# Binder Side Chains at the Loops of a DUF2272 Domain

A phenylalanine in one of the target's loops was the most distinctive residue of this site, with several helices of the starting binder gathered around its ring. The target was a DUF2272 domain-containing protein from an unclassified Bradyrhizobium, and the binder was a 64-residue minibinder. All structures and binding outcomes were predictions, with no experimental measurements behind them.

Target sequence: MAGPTLFKTQFVQLARQESEALSGRCRGDQELEIRIESYGRSIGITDIASFQQHYSAVFISWCMRTAGASEAEFPTALSHSKYAQFAVQNADAEQGAFQARRIEAYAPQLGDILHVNRNNGKVTFDRILAGSYFSESGIVIDIVPRKALIVMGNQEPCGNVGTEELALADSGLLIQRGRNPLIAVIEVLK

Starting binder: DEEKIIKLWKELLKYLDEKDRKEWEKDLEEVKDYDELQEKFFSLVDKIEENHPEVFFKIVSSYI

A model of the two together, with the target as the first chain:
Amino acid sequence: MAGPTLFKTQFVQLARQESEALSGRCRGDQELEIRIESYGRSIGITDIASFQQHYSAVFISWCMRTAGASEAEFPTALSHSKYAQFAVQNADAEQGAFQARRIEAYAPQLGDILHVNRNNGKVTFDRILAGSYFSESGIVIDIVPRKALIVMGNQEPCGNVGTEELALADSGLLIQRGRNPLIAVIEVLK
Amino acid sequence: DEEKIIKLWKELLKYLDEKDRKEWEKDLEEVKDYDELQEKFFSLVDKIEENHPEVFFKIVSSYI
Repeated sequence: MAGPTLFKTQFVQLARQESEALSGRCRGDQELEIRIESYGRSIGITDIASFQQHYSAVFISWCMRTAGASEAEFPTALSHSKYAQFAVQNADAEQGAFQARRIEAYAPQLGDILHVNRNNGKVTFDRILAGSYFSESGIVIDIVPRKALIVMGNQEPCGNVGTEELALADSGLLIQRGRNPLIAVIEVLK
Repeated sequence: DEEKIIKLWKELLKYLDEKDRKEWEKDLEEVKDYDELQEKFFSLVDKIEENHPEVFFKIVSSYI
């Protein structure tokens, strides 16, 4: 199959645009704070306090809705681990537009979502359905030799929307890391 | 991190009955390292999600 879908093109473009505008803005910066509130309000979350401190899952949901995914395709989430559970269930049922894949078996593509541990967690793919855990996710916006570039909200240390590089093997598969290991790639099939 | 987890733990205790609250307060005092803190914290979170889903969504959901 040739190039990315319209959805993936828009999803990647939204993430890239937000990162370009906000990567130099830390929490407390007026423009960033306004954007954080706007992400939630734009998708119907009126209780700003419920996500304001850790907004990155709401950021992903905002990108999804704005790019055209319906609530049924990707339920709005305040947490990355809950939509990752949804994506595992979809993959198990071989259904839906967002399906979780093992990083050892699936090379990430543009517009996929990379799901990782946060706060020194050690959750593996097989533990996603077992319960709650600290996590983070980013949108794959570029793939070049030996690297994938992702956009994340709420990046350490200052809480910006920005980019992170991840290492790829010659095969295109993600190379695992020691701290906050990679958990899954959520394949975007839309 | 550790300090944030303890703060969240204490906030969640407010929604437990007295018996459970005392048990979880004791568990917090007896935690020996960060891995144990996280493990027990997520046991508490799972209990809150089961019994008080509105509290889970309001207080914890965005951290996970």

Each design was built from and compared with the reference, the best design up to that point, beginning with the starting binder. Changes always denote binder residues.

## 1. Ile64Leu

The binder's terminal Ile64 lay against target Ser79 and Tyr133, its backbone hydrogen-bonding to Ser81 and Ser135. The predicted verdict on Ile64Leu was an improved binder, which became the reference. Leucine kept those bonds but shifted onto target Phe134, perhaps because its branching suited the ring better. Binder Lys4 also reached target His54.

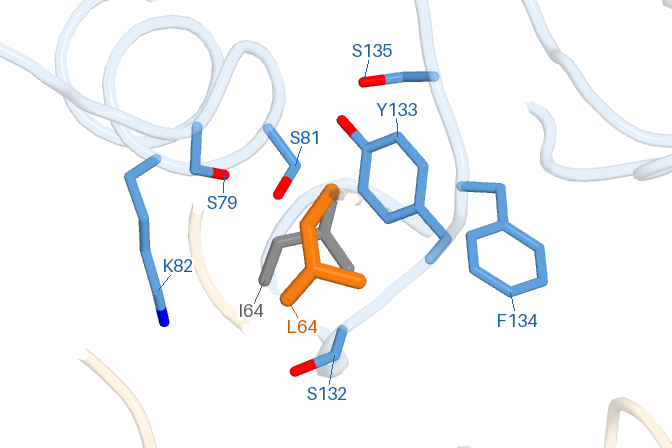
Ile64Leu beside target Ser81, Tyr133, Phe134 and Ser135, with the old side chain gray, the new one orange and target residues blue. Here and below, any dashes link polar atoms that lie close in one sampled model; only those that persist from model to model count as bonds in the text.

## 2. Phe42Leu and Phe57Tyr

Phe42, in helix 3, covered target Ser132, Tyr133 and Phe134, while Phe57, in helix 4, met target Leu78. With both changes the modelled interaction gained strength, and both were carried forward. Each new residue kept its predecessor's partners and the Lys4 contact disappeared, so the contacts did not explain the gain.

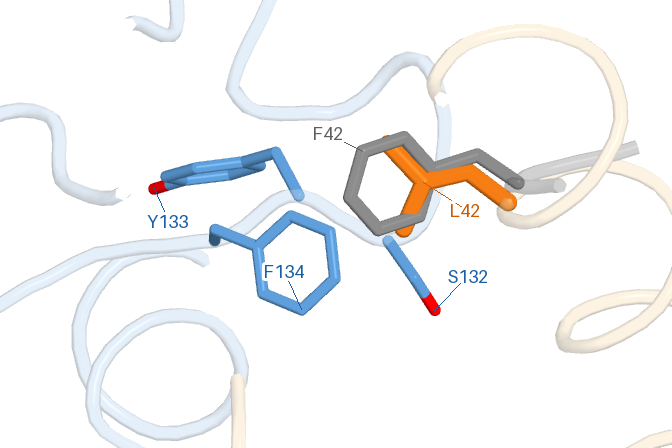
Phe42Leu beside target Ser132, Tyr133 and Phe134.

## 3. Phe41Val and Glu49Gln

In helix 3, Phe41 touched target Phe134 and Glu49 formed a salt bridge with target Lys82. The double variant was predicted to be a far looser binder and was discarded. It could not be placed reliably on the target; the lost ring, the lost charge or both might have been responsible.

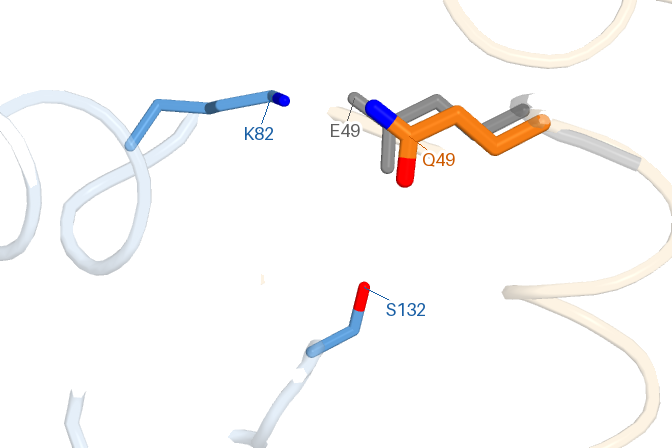
Glu49Gln near target Lys82 and Ser132.

## 4. Leu42Glu

Leu42 rested on target Ser132, Tyr133 and Phe134. The model suggested that Leu42Glu greatly loosened binding, and leucine stayed. No dependable arrangement emerged, plausibly because a carboxylate was costly to bury against aromatic residues.

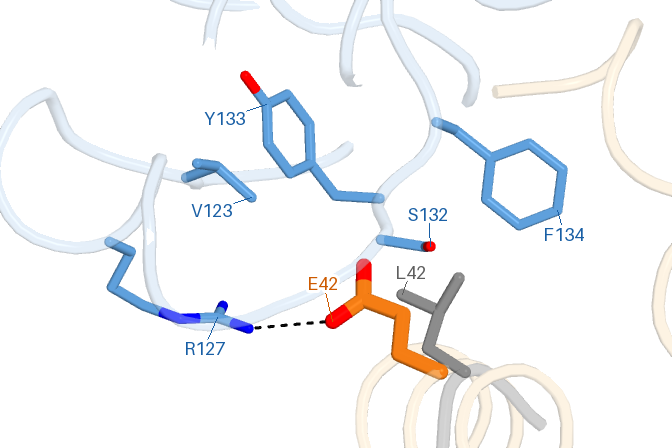
Leu42Glu near target Arg127, Ser132, Tyr133 and Phe134.

## 5. Ile5Val

Ile5, in helix 1, contacted target Phe134. Ile5Val seemed to leave predicted affinity intact and was not adopted. Valine still reached the ring, suggesting that the extra carbon was dispensable, while binder Asp1 and Tyr34 gained hydrogen bonds to target Asn119.

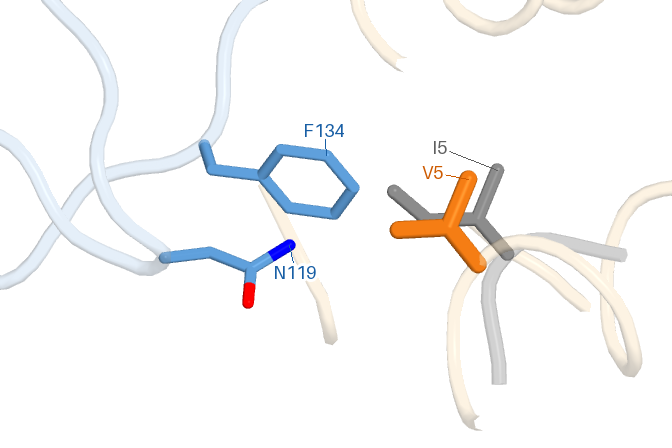
Ile5Val near target Asn119 and Phe134.

## 6. Tyr34Phe and Leu64Phe

Tyr34, in helix 3, hydrogen-bonded to the backbone of target Asn119; Leu64 touched target Tyr133 and Phe134 and bonded to Ser81 and Ser135. The pair pushed predicted binding downward and was dropped. Without a hydroxyl, Phe34 only grazed Asn119 and Asn120. Phe64 spread onto target Ser132, which lost its contacts with binder Leu42 and Asp46. Either disturbance could have mattered.

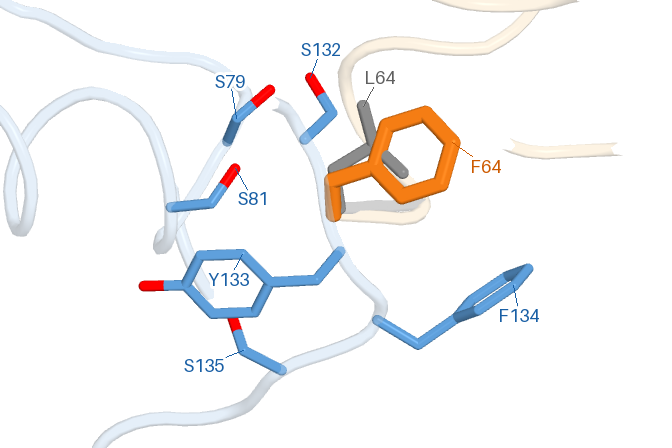
Leu64Phe beside target Ser81, Ser132, Tyr133 and Phe134.

## 7. Asp46Leu

Asp46, in helix 3, hydrogen-bonded to both the backbone and side chain of target Ser132. The computed verdict on Asp46Leu was an impaired binder, so aspartate remained. Leucine merely brushed target Gly131, and binder Leu64 replaced Leu42 against Ser132. A hydrocarbon side chain could not supply the lost bonds, which probably explained the decline.

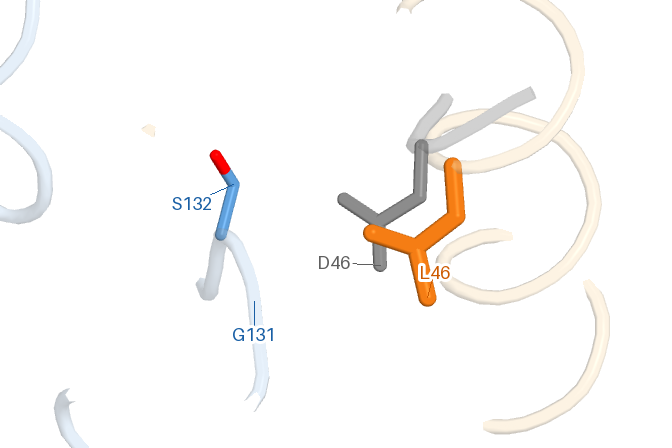
Asp46Leu near target Gly131 and Ser132.

## 8. Glu49Thr

Glu49 paired with target Lys82. With Glu49Thr, the modelled interaction lost much of its strength, and the change was rejected. Short and uncharged, threonine found no lasting partner, pointing to the salt bridge as an anchor. Binder Tyr34 also lost its bond to target Asn119, although Tyr63 gained one to target Arg118.

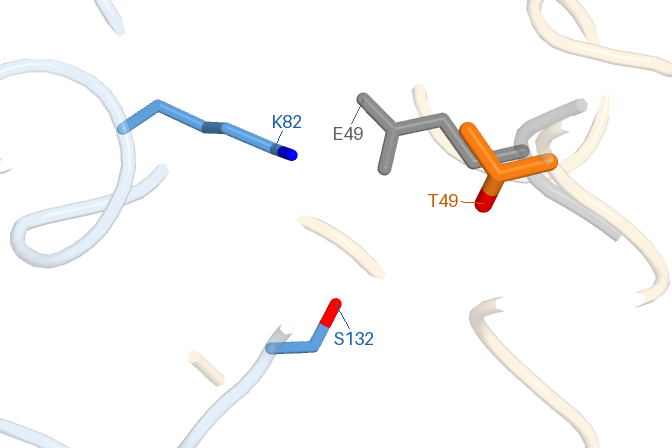
Glu49Thr near target Lys82 and Ser132.

## 9. Asp1Met

Asp1, at the binder's amino terminus, scarcely reached target Asn119 and Asn120. Asp1Met gave a tighter predicted binder and became the reference. Methionine settled against Asn119 and Phe134, its flexible nonpolar chain apparently extending the cover around the ring. Binder Lys58 also formed a salt bridge with target Asp47.

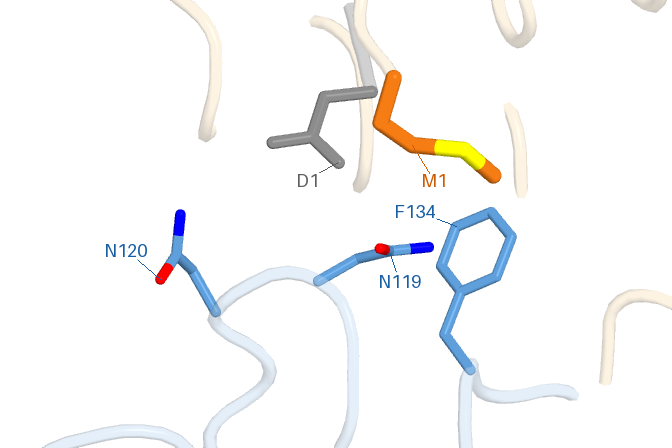
Asp1Met beside target Asn119, Asn120 and Phe134.

## 10. Tyr34Arg and Ser61Phe

Tyr34 now lay only lightly against target Asn119 and Asn120, while Ser61, in helix 4, touched target Leu78. The modelled complex indicated much looser binding for the pair, and neither was kept. Arg34 bonded to Asn119 and Phe61 reached Leu78, Ser79 and Lys82, but binder Met1 left target Phe134 and Ser62 left target His54. The added bulk may have shifted the binder, though neither change was isolated.

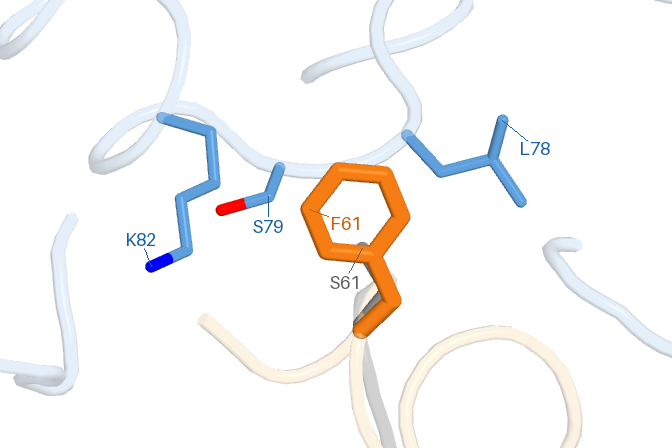
Ser61Phe beside target Leu78, Ser79 and Lys82.

## 11. Ser62Ile and Leu64Phe

Ser62, in helix 4, bonded to the backbone of target Ser50 and touched Phe51 and His54. Leu64 met target Tyr133 and Phe134, with backbone bonds to Ser79, Ser81 and Ser135. Together the changes seemed to diminish predicted affinity sharply, and both were discarded. The binder's position became uncertain. Phe64 had still allowed a defined complex in design 6, hinting that replacing the small, polar Ser62 added to the damage.

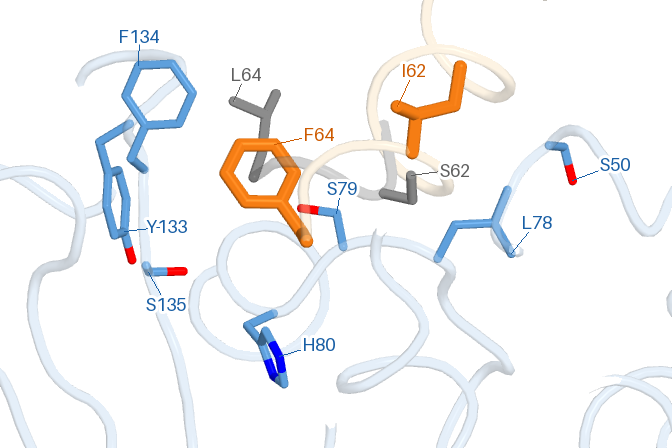
Leu64Phe and Ser62Ile laid onto the earlier design's pose, near target Ser50, Leu78, Tyr133 and Phe134.

## 12. Leu42Tyr and Glu49Met

Leu42 covered target Ser132 through Phe134, and Glu49 engaged target Lys82. These changes drove predicted binding far downward and were set aside. No trustworthy complex was obtained. Losing the charge at 49 could have sufficed, as design 8 suggested, leaving the effect of Tyr42 unresolved.

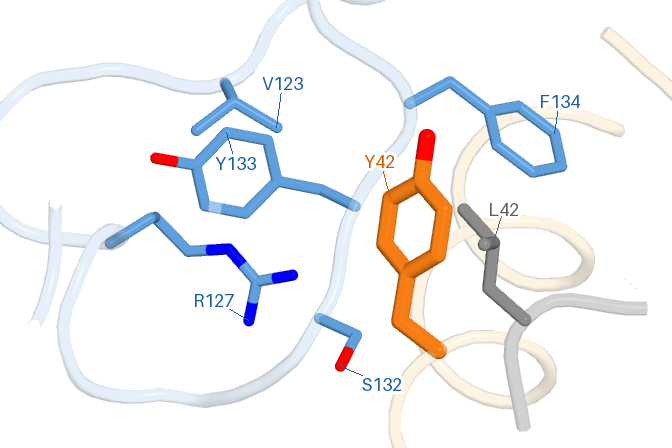
Leu42Tyr near target Arg127, Ser132, Tyr133 and Phe134.

## 13. Asp46Tyr

Asp46 held target Ser132 through hydrogen bonds. The predicted verdict on Asp46Tyr was a severely impaired binder, and the reference stood. Tyrosine only skimmed target Gly131, and binder Leu42 again lost Ser132. The Lys58 salt bridge vanished while another formed between binder Asp35 and target Lys122. Like leucine, tyrosine apparently could not replace a compact hydrogen-bond acceptor.

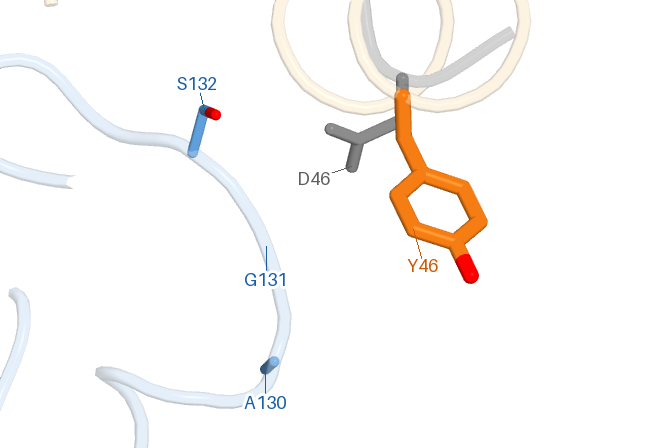
Asp46Tyr near target Ala130, Gly131 and Ser132.

## 14. Phe41Ile and Tyr57Phe

Phe41 adjoined target Phe134, and Tyr57 lay against target Leu78. The modelled interaction of the double variant lost considerable strength, so neither change was retained. The model found no convincing placement. Because earlier designs had accommodated Phe57, suspicion fell on the loss of the ring at 41, although that change was not tested alone.

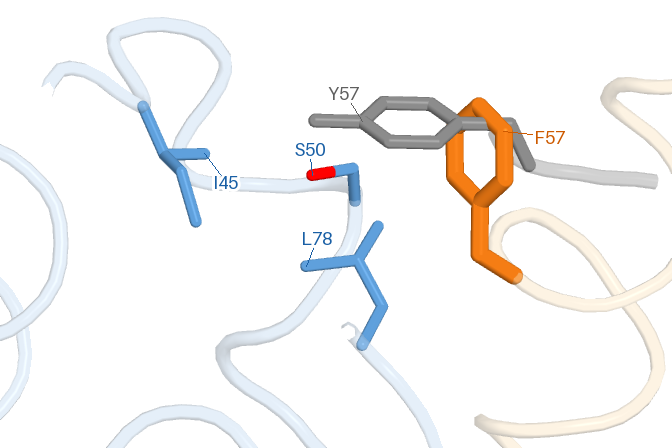
Tyr57Phe near target Ile45, Ser50 and Leu78.

## 15. Met1Arg and Leu42Ala

Met1 touched target Asn119 and Phe134, while Leu42 covered Ser132 through Phe134. The resulting design was predicted to bind far more loosely and was abandoned. Its orientation was unresolved. Both changes plausibly weakened the nonpolar cover around Phe134, one by adding charge and the other by removing bulk.

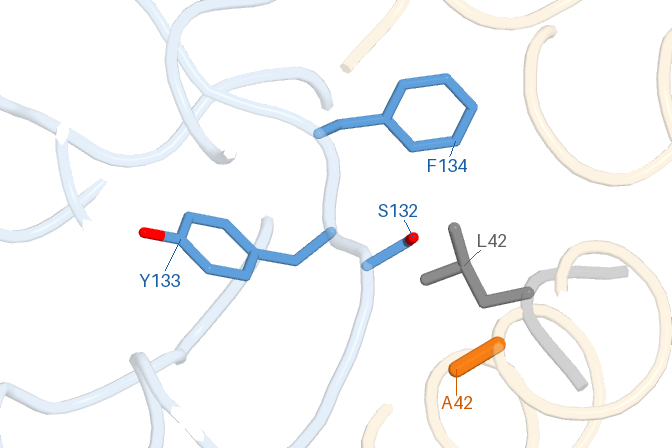
Leu42Ala beside target Ser132, Tyr133 and Phe134.

## 16. Glu49Asp and Ser61Ala

Glu49 bridged to target Lys82, and Ser61 touched target Leu78. The model suggested that the pair tightened binding, and both entered the reference. Asp49 preserved the salt bridge, while Ala61 kept Leu78 and added a backbone hydrogen bond to target Ser79. Binder Tyr63 bonded to target Arg118, and Lys58 lost target Asp47. A shorter acid or a small, helix-favoring nonpolar residue may have improved the fit, but their contributions could not be separated.

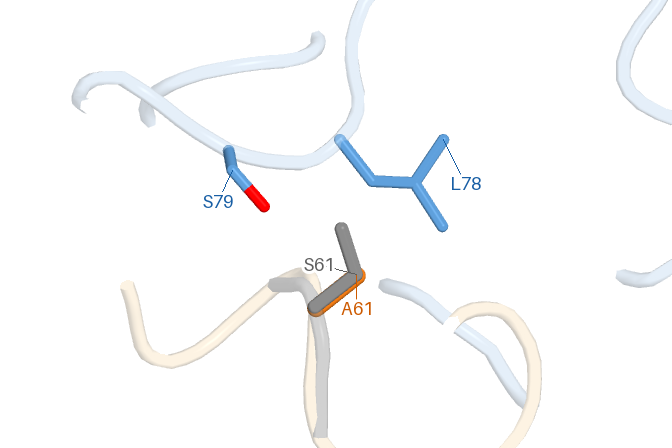
Ser61Ala beside target Leu78 and Ser79.

## 17. Phe56Tyr

Phe56, in helix 4, leaned against target Lys82. Phe56Tyr appeared to leave predicted affinity about the same and was not carried forward. The ring kept its contact, and the hydroxyl offered no evident benefit. Binder Ala61 lost its bond to target Ser79, suggesting that this bond was dispensable.

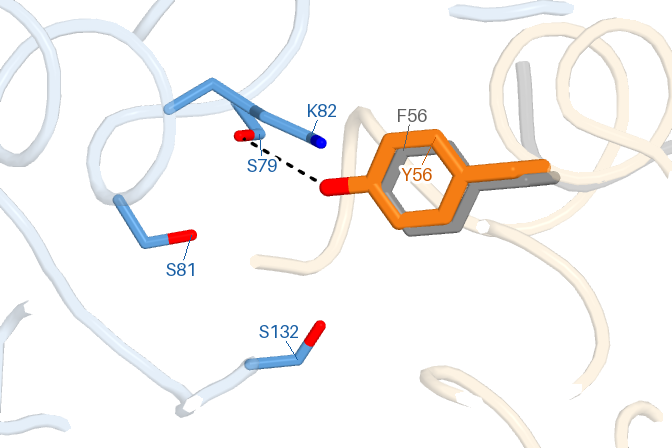
Phe56Tyr near target Ser79, Ser81 and Lys82.

## 18. Gln38Lys

Gln38, in helix 3, touched target Phe134. Gln38Lys moved predicted binding essentially nowhere, and glutamine stayed. Lysine retained the ring contact and bonded to the backbone of target Asn119, but binder Met1 lost Asn119, so gain and loss may have cancelled.

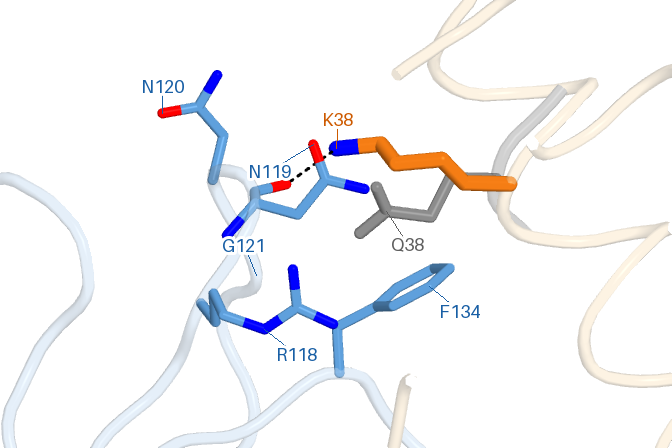
Gln38Lys near target Arg118, Asn119 and Phe134.

## The final design and what the target wants

Design 16 was the best overall, carrying Asp1Met, Phe42Leu, Glu49Asp, Phe57Tyr, Ser61Ala and Ile64Leu. It was predicted to bind far better than the starting binder, with a confidently modelled interface.

Final binder: MEEKIIKLWKELLKYLDEKDRKEWEKDLEEVKDYDELQEKFLSLVDKIDENHPEVFYKIVASYL

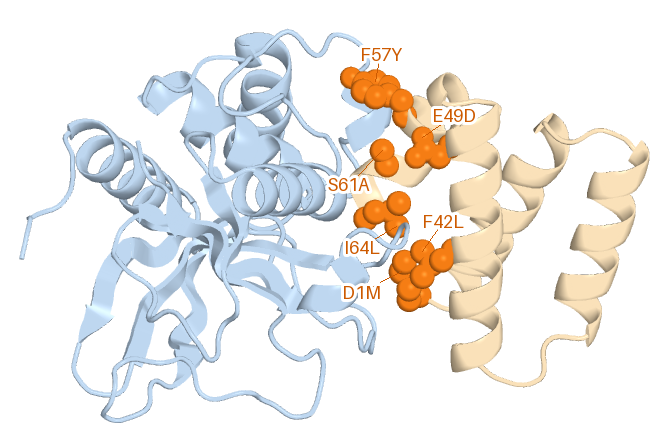
The final complex, with the target pale blue, the binder pale orange and side chains that differed from the start as orange spheres.

The predictions favored a largely nonpolar collar around target Phe134, formed by binder Met1, Ile5, Phe41, Leu42 and Leu64. Position 5 tolerated valine, and nearby position 38 accepted glutamine or lysine. They also favored two polar anchors: Asp46 for target Ser132, and an acid at 49 for target Lys82, with a ring at 56 alongside. Tyr57 and a small residue at 61 suited target Leu78, while Ser62 bonded to target Ser50 and the terminal backbone to Ser81 and Ser135.

The clearest things to avoid, according to the predictions, were an acid at 42, bulky uncharged residues at 46 and loss of the negative charge at 49. Removing the ring at 41, shrinking 42 to alanine, placing arginine at 1, replacing Tyr34 and enlarging 61, 62 or 64 were also disfavored, though only in paired changes.